# Designing a minibinder for ubiquitin-conjugating enzyme E2 G2

The target is ubiquitin-conjugating enzyme E2 G2, which helps tag proteins for degradation.

Target sequence: QAFTWSKQIFHLLIELTLNPPEGIVAGPMNEENFFEWEALIMGPEDTCFEFGVFPAILSFPLDYPLSPPKMRFTCEMFHPNIYPDGRVCISILHAPGDDPMGYESSAERWSPVQSVEKILLSVVSMLAEPNDESGANVDASKMWRDDREQFYKIAKQIVQKSLGL

The site spans strand residues including Val25, Glu38, Leu40, Met42 and Val53, loops carrying Glu45, Glu50 and Phe51, and the chain's end at Leu163 to Leu165.

The 73-residue, three-helix binder starts as: QSLFDELDEAADQLESVLSRARENGGELSDEDIEKLKAVLREAFALMQRAPASGEVSPASAFEFFRIILRRPR

Structure prediction before any mutation:
Amino acid sequence: QAFTWSKQIFHLLIELTLNPPEGIVAGPMNEENFFEWEALIMGPEDTCFEFGVFPAILSFPLDYPLSPPKMRFTCEMFHPNIYPDGRVCISILHAPGDDPMGYESSAERWSPVQSVEKILLSVVSMLAEPNDESGANVDASKMWRDDREQFYKIAKQIVQKSLGL
Amino acid sequence: QSLFDELDEAADQLESVLSRARENGGELSDEDIEKLKAVLREAFALMQRAPASGEVSPASAFEFFRIILRRPR
Repeated sequence: QAFTWSKQIFHLLIELTLNPPEGIVAGPMNEENFFEWEALIMGPEDTCFEFGVFPAILSFPLDYPLSPPKMRFTCEMFHPNIYPDGRVCISILHAPGDDPMGYESSAERWSPVQSVEKILLSVVSMLAEPNDESGANVDASKMWRDDREQFYKIAKQIVQKSLGL
Repeated sequence: QSLFDELDEAADQLESVLSRARENGGELSDEDIEKLKAVLREAFALMQRAPASGEVSPASAFEFFRIILRRPR
């Protein structure tokens, strides 16, 4: 792979290295392909997913930054904005003309000046404060609305599974 | 003293806490919860510093990632 085509991705890596967000580690899986990143996201303290360690893959399209990357958790997750297969469905990962979930008009969308740091912070924010903005996981969305106590119980089980418990 | 040694030690501490929890049916005592918090905070801080050090490979920065993924429930 010729990494000269990935100067935008190199800038993201440098920015993340200089200003890493708390509880987030991310970077290319190997030096041969900077379009595939791995990430570890720790659930924030005093939230329902606290101390969970959630691995994910961040995949950059060939036309990055015109199109957003895709993100998929590789561990079991239970969240309104995460499909059962791990794909993350939040507004910042969708361009204004690509609105599959009918996100609110005030929700921040993808633009070519977004950074991987902002994507990762948005993911942490959704873990810290779940909402039913998307219907990616219908069962999780319904439970978040209708049975918050059960949602928190399952979230705790998800955290335990992420730690191999 | 090396960053690699610190990462390796943090990985051992994490494994120790998790092994105790597995032996106790997945439950953590209040003491072990505080140990887990401290170890995770330190481990993430170390992993974040590893790429900038120039002395530790990117693979070493993700040692915890591999440990976590290789420890099924």

Every structure here is predicted, and every outcome reflects a computed rating of the interface, not a measurement. Substitutions are always in the binder, and each round is compared with the running best, initially the starting design.

## Round 1

What happens with glutamates in place of Leu36 and Met47?

Predicted affinity is far lower, and no reliable pose emerges. In helix 2, Leu36 grazes the target's Leu163 and Met47 rests on its Val25. Charge probably suits these greasy neighbors poorly, though either substitution could be responsible.

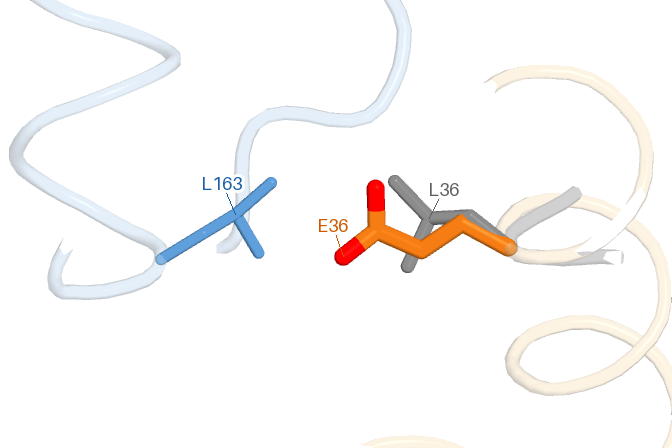
Glutamate (orange) in place of Leu36 (gray), laid onto the earlier pose beside the target's Leu163 (blue). Here and below, any dashes link polar atoms that lie close in one sampled model; only those that persist from model to model count as bonds in the text.

## Round 2

How does serine in place of Phe44 fare?

The calculation strongly disfavors it and cannot place the binder confidently. From helix 2, the ring covers the target's Gly23, Ile24, Val25, Leu40, Met42 and Val53. Small, polar serine presumably leaves this hydrophobic patch unfilled.

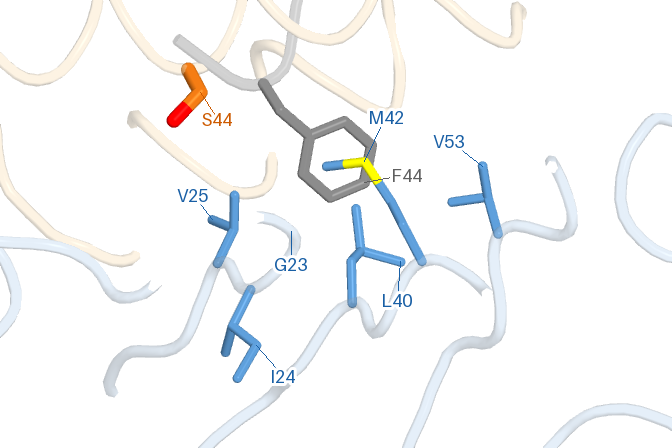
Serine in place of Phe44, with the target's Gly23, Ile24, Val25, Leu40, Met42 and Val53.

## Round 3

What about valine in place of Leu18?

It is expected to hurt, and the pose becomes uncertain. Leu18, in helix 1, lies against the target's Leu165, which the shorter valine may struggle to reach.

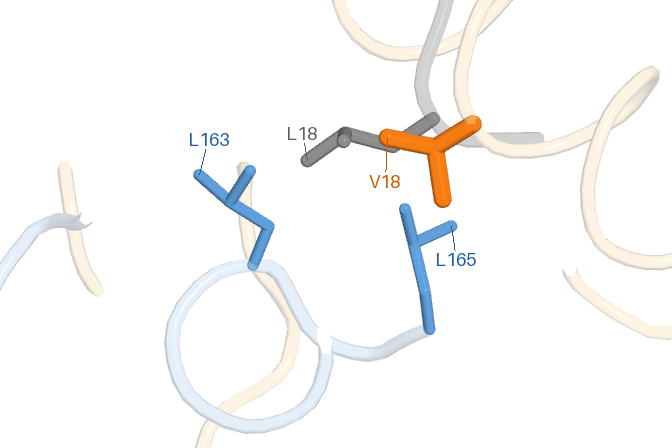
Valine in place of Leu18, near the target's Leu163 and Leu165.

## Round 4

What does arginine in place of Lys37 do?

It is superior by the score and becomes the running best. This helix 2 position still leans on the target's Phe51, but its salt bridge moves from Glu45 to Glu50. The binder's Ile33 and Leu36 also settle onto Phe51, and its Leu18 reaches Leu163, so better surrounding packing may explain the gain.

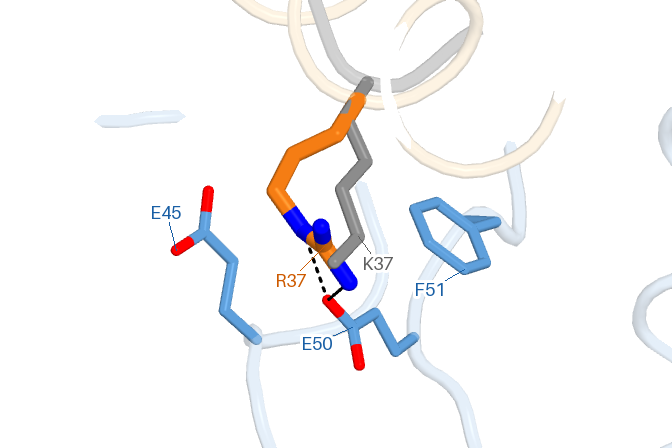
Arginine in place of Lys37, with the target's Glu45, Glu50 and Phe51.

## Round 5

How do tyrosine in place of Arg22 and glycine in place of Ala52 perform?

The pair is far inferior by the score, with no dependable pose. Arg22, in helix 1, hydrogen-bonds to the backbone of the target's Gly164, while loop residue Ala52 only brushes its Thr17. An awkward ring or a looser loop could be the cause.

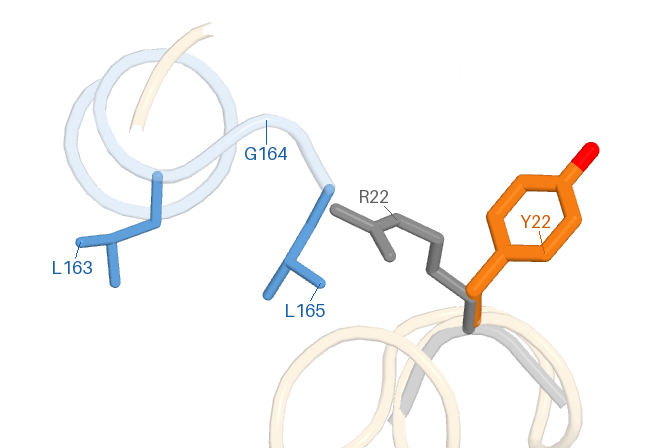
Tyrosine in place of Arg22, beside the target's Leu163, Gly164 and Leu165.

## Round 6

What follows from isoleucine in place of Arg22, tyrosine in place of Phe62 and methionine in place of Arg71?

Predicted affinity drops sharply and the pose is unresolved. The arginines donate hydrogen bonds to the target's backbone at Gly164 and Ser162, which neither new side chain can do. Phe62, in helix 3, sits against the target's Glu38 and Pro55, where an added hydroxyl might not fit. The three effects cannot be separated.

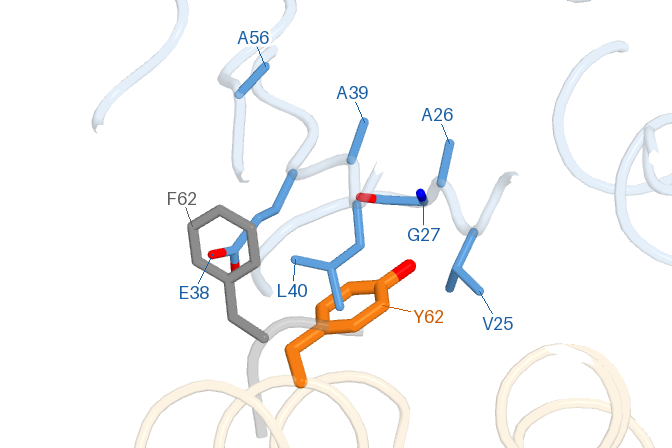
Tyrosine in place of Phe62, near the target's Val25, Glu38, Ala39 and Leu40.

## Round 7

What is the effect of valine in place of Ala61?

Predicted affinity is about the same, so the running best stands. Ala61, in helix 3, touches the target's Glu38 and makes a backbone hydrogen bond to it. Valine keeps no consistent contact, suggesting that this link is dispensable.

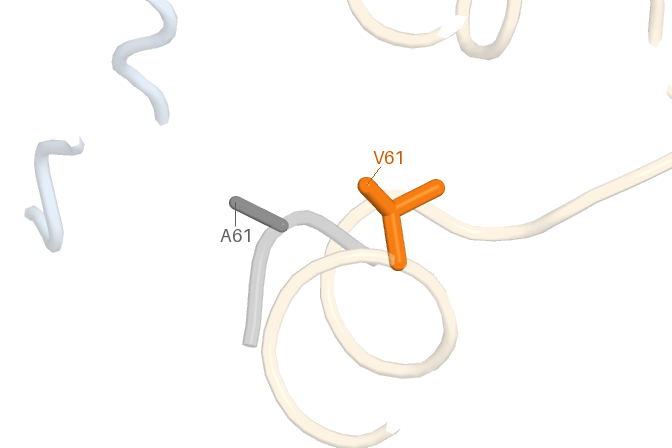
Valine in place of Ala61, with the old binder laid onto the new pose and no target residue close enough to draw.

## Round 8

How do tryptophan in place of Arg22 and phenylalanine in place of Gly26 fare?

The calculation disfavors them. Trp22 lies on the target's Gln160 and Leu165, and Phe26, in a loop, on its Lys156. However, the old hydrogen bonds to Gly164 and Gln160 disappear, and the binder's Ala21 leaves Leu165. The rings may displace more than they contribute.

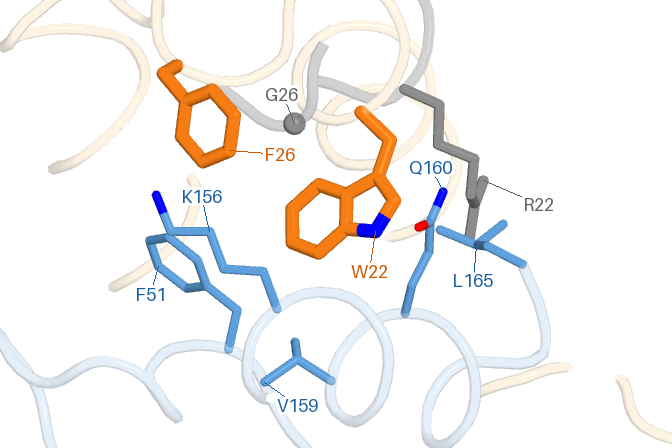
Tryptophan in place of Arg22 and phenylalanine in place of Gly26, with the old binder laid onto the new pose, near the target's Lys156, Gln160 and Leu165.

## Round 9

What comes of valine in place of Leu36 and histidine in place of Phe62?

They are expected to hurt greatly. Val36 keeps the contact with the target's Phe51, while His62 hydrogen-bonds to Glu38 and trades Pro55 for Met29. A smaller side chain at 36 or a more polar one at 62 could weaken hydrophobic packing.

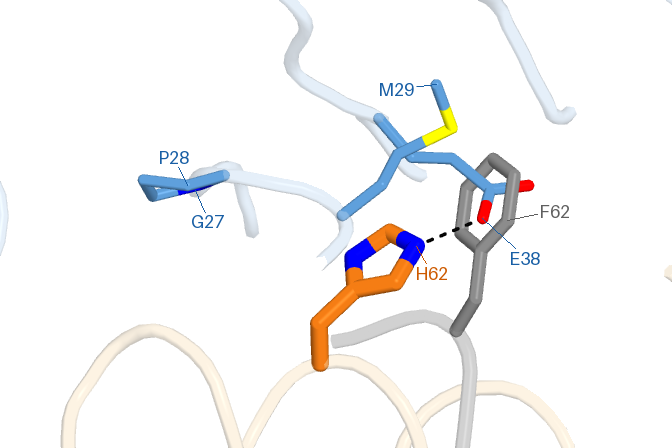
Histidine in place of Phe62, with the old binder laid onto the new pose, near the target's Met29 and Glu38.

## Round 10

And isoleucine in place of Phe62?

Predicted affinity is higher, making this the running best. Isoleucine gives up the target's Pro55 and the backbone hydrogen bond to Glu38, but nestles against Val25, Glu38, Ala39 and Leu40. A branched, nonpolar side chain seems to fit these strands better than a ring.

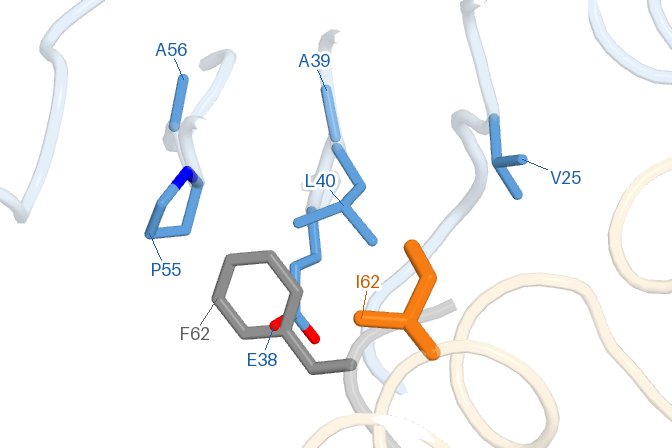
Isoleucine in place of Phe62, with the target's Val25, Glu38, Ala39, Leu40 and Pro55.

## Round 11

What do phenylalanine in place of Leu28 and lysine in place of Ile33 bring?

The calculation favors the pair, and both carry forward. Loop residue Leu28 has no lasting contact, whereas phenylalanine reaches the target's Leu165. Lys33, in helix 2, lies on the target's Phe51 as isoleucine does, presumably through its hydrocarbon stem. The new ring contact is a plausible cause, but is not tested alone.

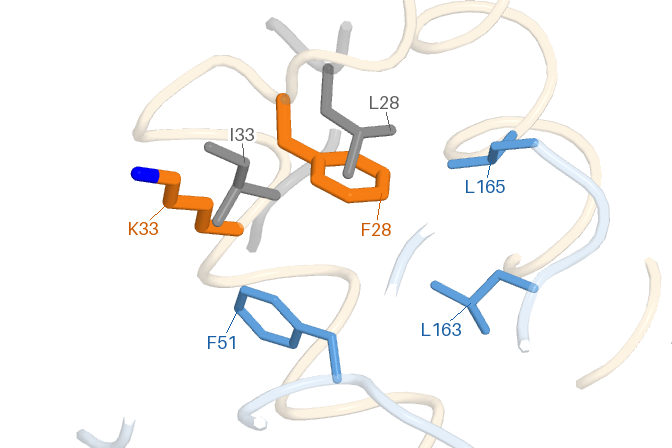
Phenylalanine in place of Leu28 and lysine in place of Ile33, with the target's Phe51, Leu163 and Leu165.

## Round 12

What happens with methionine in place of Phe44 and aspartate in place of Ala59?

By the score, the result is far inferior. Met44 keeps part of the ring's footprint but loses the target's Leu40, Ile41 and Val53. Asp59, in helix 3, still touches the target's Met29, now with a charge. Poorer coverage at 44 would agree with round 2, although aspartate may contribute.

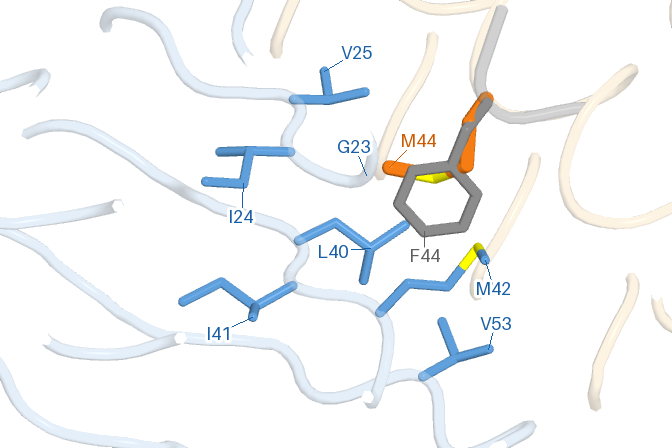
Methionine in place of Phe44, with the target's Val25, Leu40, Ile41, Met42 and Val53.

## Round 13

How does glutamine in place of Arg37 compare?

The score is essentially unchanged, and arginine stays. Glutamine gives up the target's Glu50 and Phe51 and hydrogen-bonds to Glu45. Other binder residues gain contacts with Leu163 and Thr17, perhaps compensating, so the salt bridge appears replaceable.

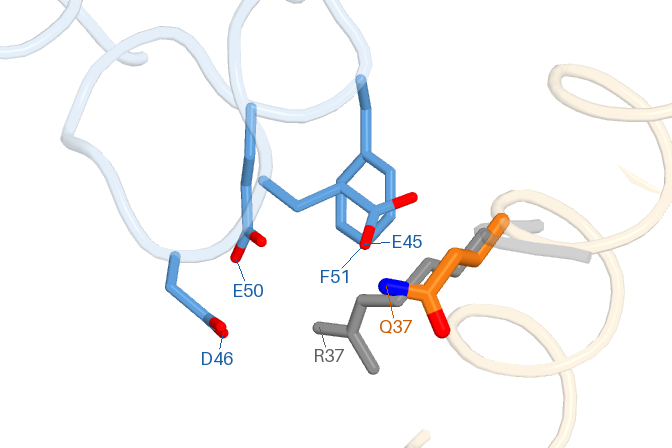
Glutamine in place of Arg37, with the target's Glu45, Asp46, Glu50 and Phe51.

## Round 14

What about methionine in place of Ala52?

The calculation shows no real preference, so alanine remains. Methionine turns a glancing touch on the target's Thr17 into proper packing, but covering this small polar residue apparently adds little.

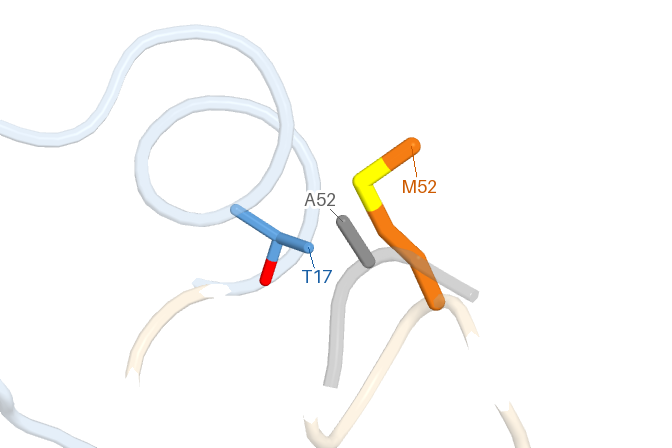
Methionine in place of Ala52, beside the target's Thr17.

## Round 15

What results from glutamine in place of Glu6, lysine in place of Pro58 and isoleucine in place of Phe65?

Together they are expected to help, and they join the running best. Position 6, in helix 1, has no stable target contact either way. In helix 3, Lys58 exchanges proline's packing on the target's Ala26 and Gly27 for a hydrogen bond to Thr17, while Ile65 only skims Leu40, where phenylalanine packs. The binder's Gln48 also gains Val25. These mixed shifts single out no cause.

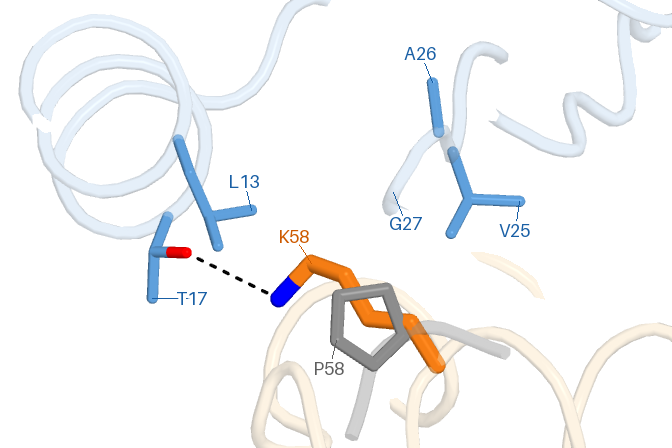
Lysine in place of Pro58, with the target's Thr17, Val25, Ala26 and Gly27.

## Round 16

How do glycine in place of Arg22 and serine in place of Arg66 perform?

Predicted affinity rises, and both are kept. Gly22 largely withdraws from the target's Leu165, and Ser66, in helix 3, leaves Pro55 and only grazes Leu40. Meanwhile the binder's terminal Arg73 hydrogen-bonds to the backbone of Leu163 and Gly164 and rests on Leu165. Removing bulk may make room for this tail, though neither substitution is isolated.

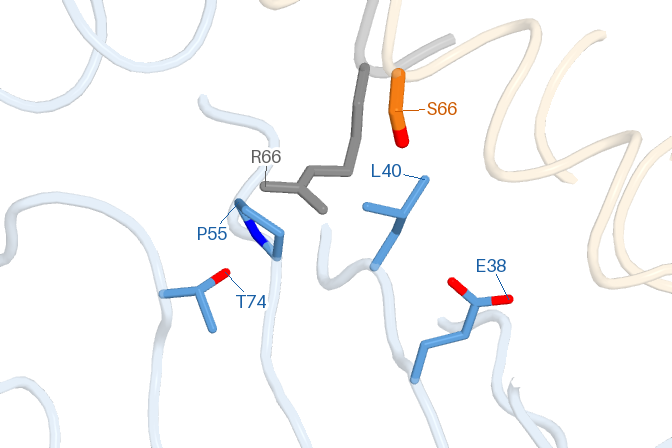
Serine in place of Arg66, near the target's Glu38, Leu40 and Pro55.

## What this target wants

The round 16 design is the overall best, far superior to the start by the score and with a confidently predicted interface.

Final sequence: QSLFDQLDEAADQLESVLSRAGENGGEFSDEDKEKLRAVLREAFALMQRAPASGEVSKASAIEFISIILRRPR

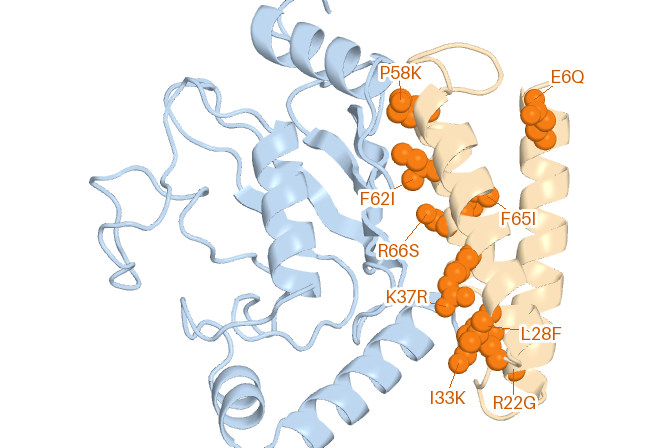
The final complex, with the target pale blue, the binder pale orange and side chains that differ from the start as orange spheres.

The predictions favor a hydrophobic center: the binder's aromatic Phe44, flanked by Leu40 and Met47, over the target's Val25, Leu40, Met42 and Val53, with branched Ile62 alongside. The binder's Leu18, Ala21 and Phe28 cover the target's Leu163 and Leu165, while its Lys33, Leu36 and Arg37 lie on Phe51.

Polar contacts line the rim. The binder's Arg37 pairs with Glu50, Arg41 with Glu22 and Glu45, and Glu27 with Lys156, while its Gln48 and Arg73 bond to the target's backbone. At 37, glutamine serves about as well as arginine.

The predictions argue against shrinking Leu18 or Phe44. Less certainly, since these substitutions come in combinations, they disfavor acidic residues at 36 and 47, polar rings at 62, and bulky hydrophobic residues at 22.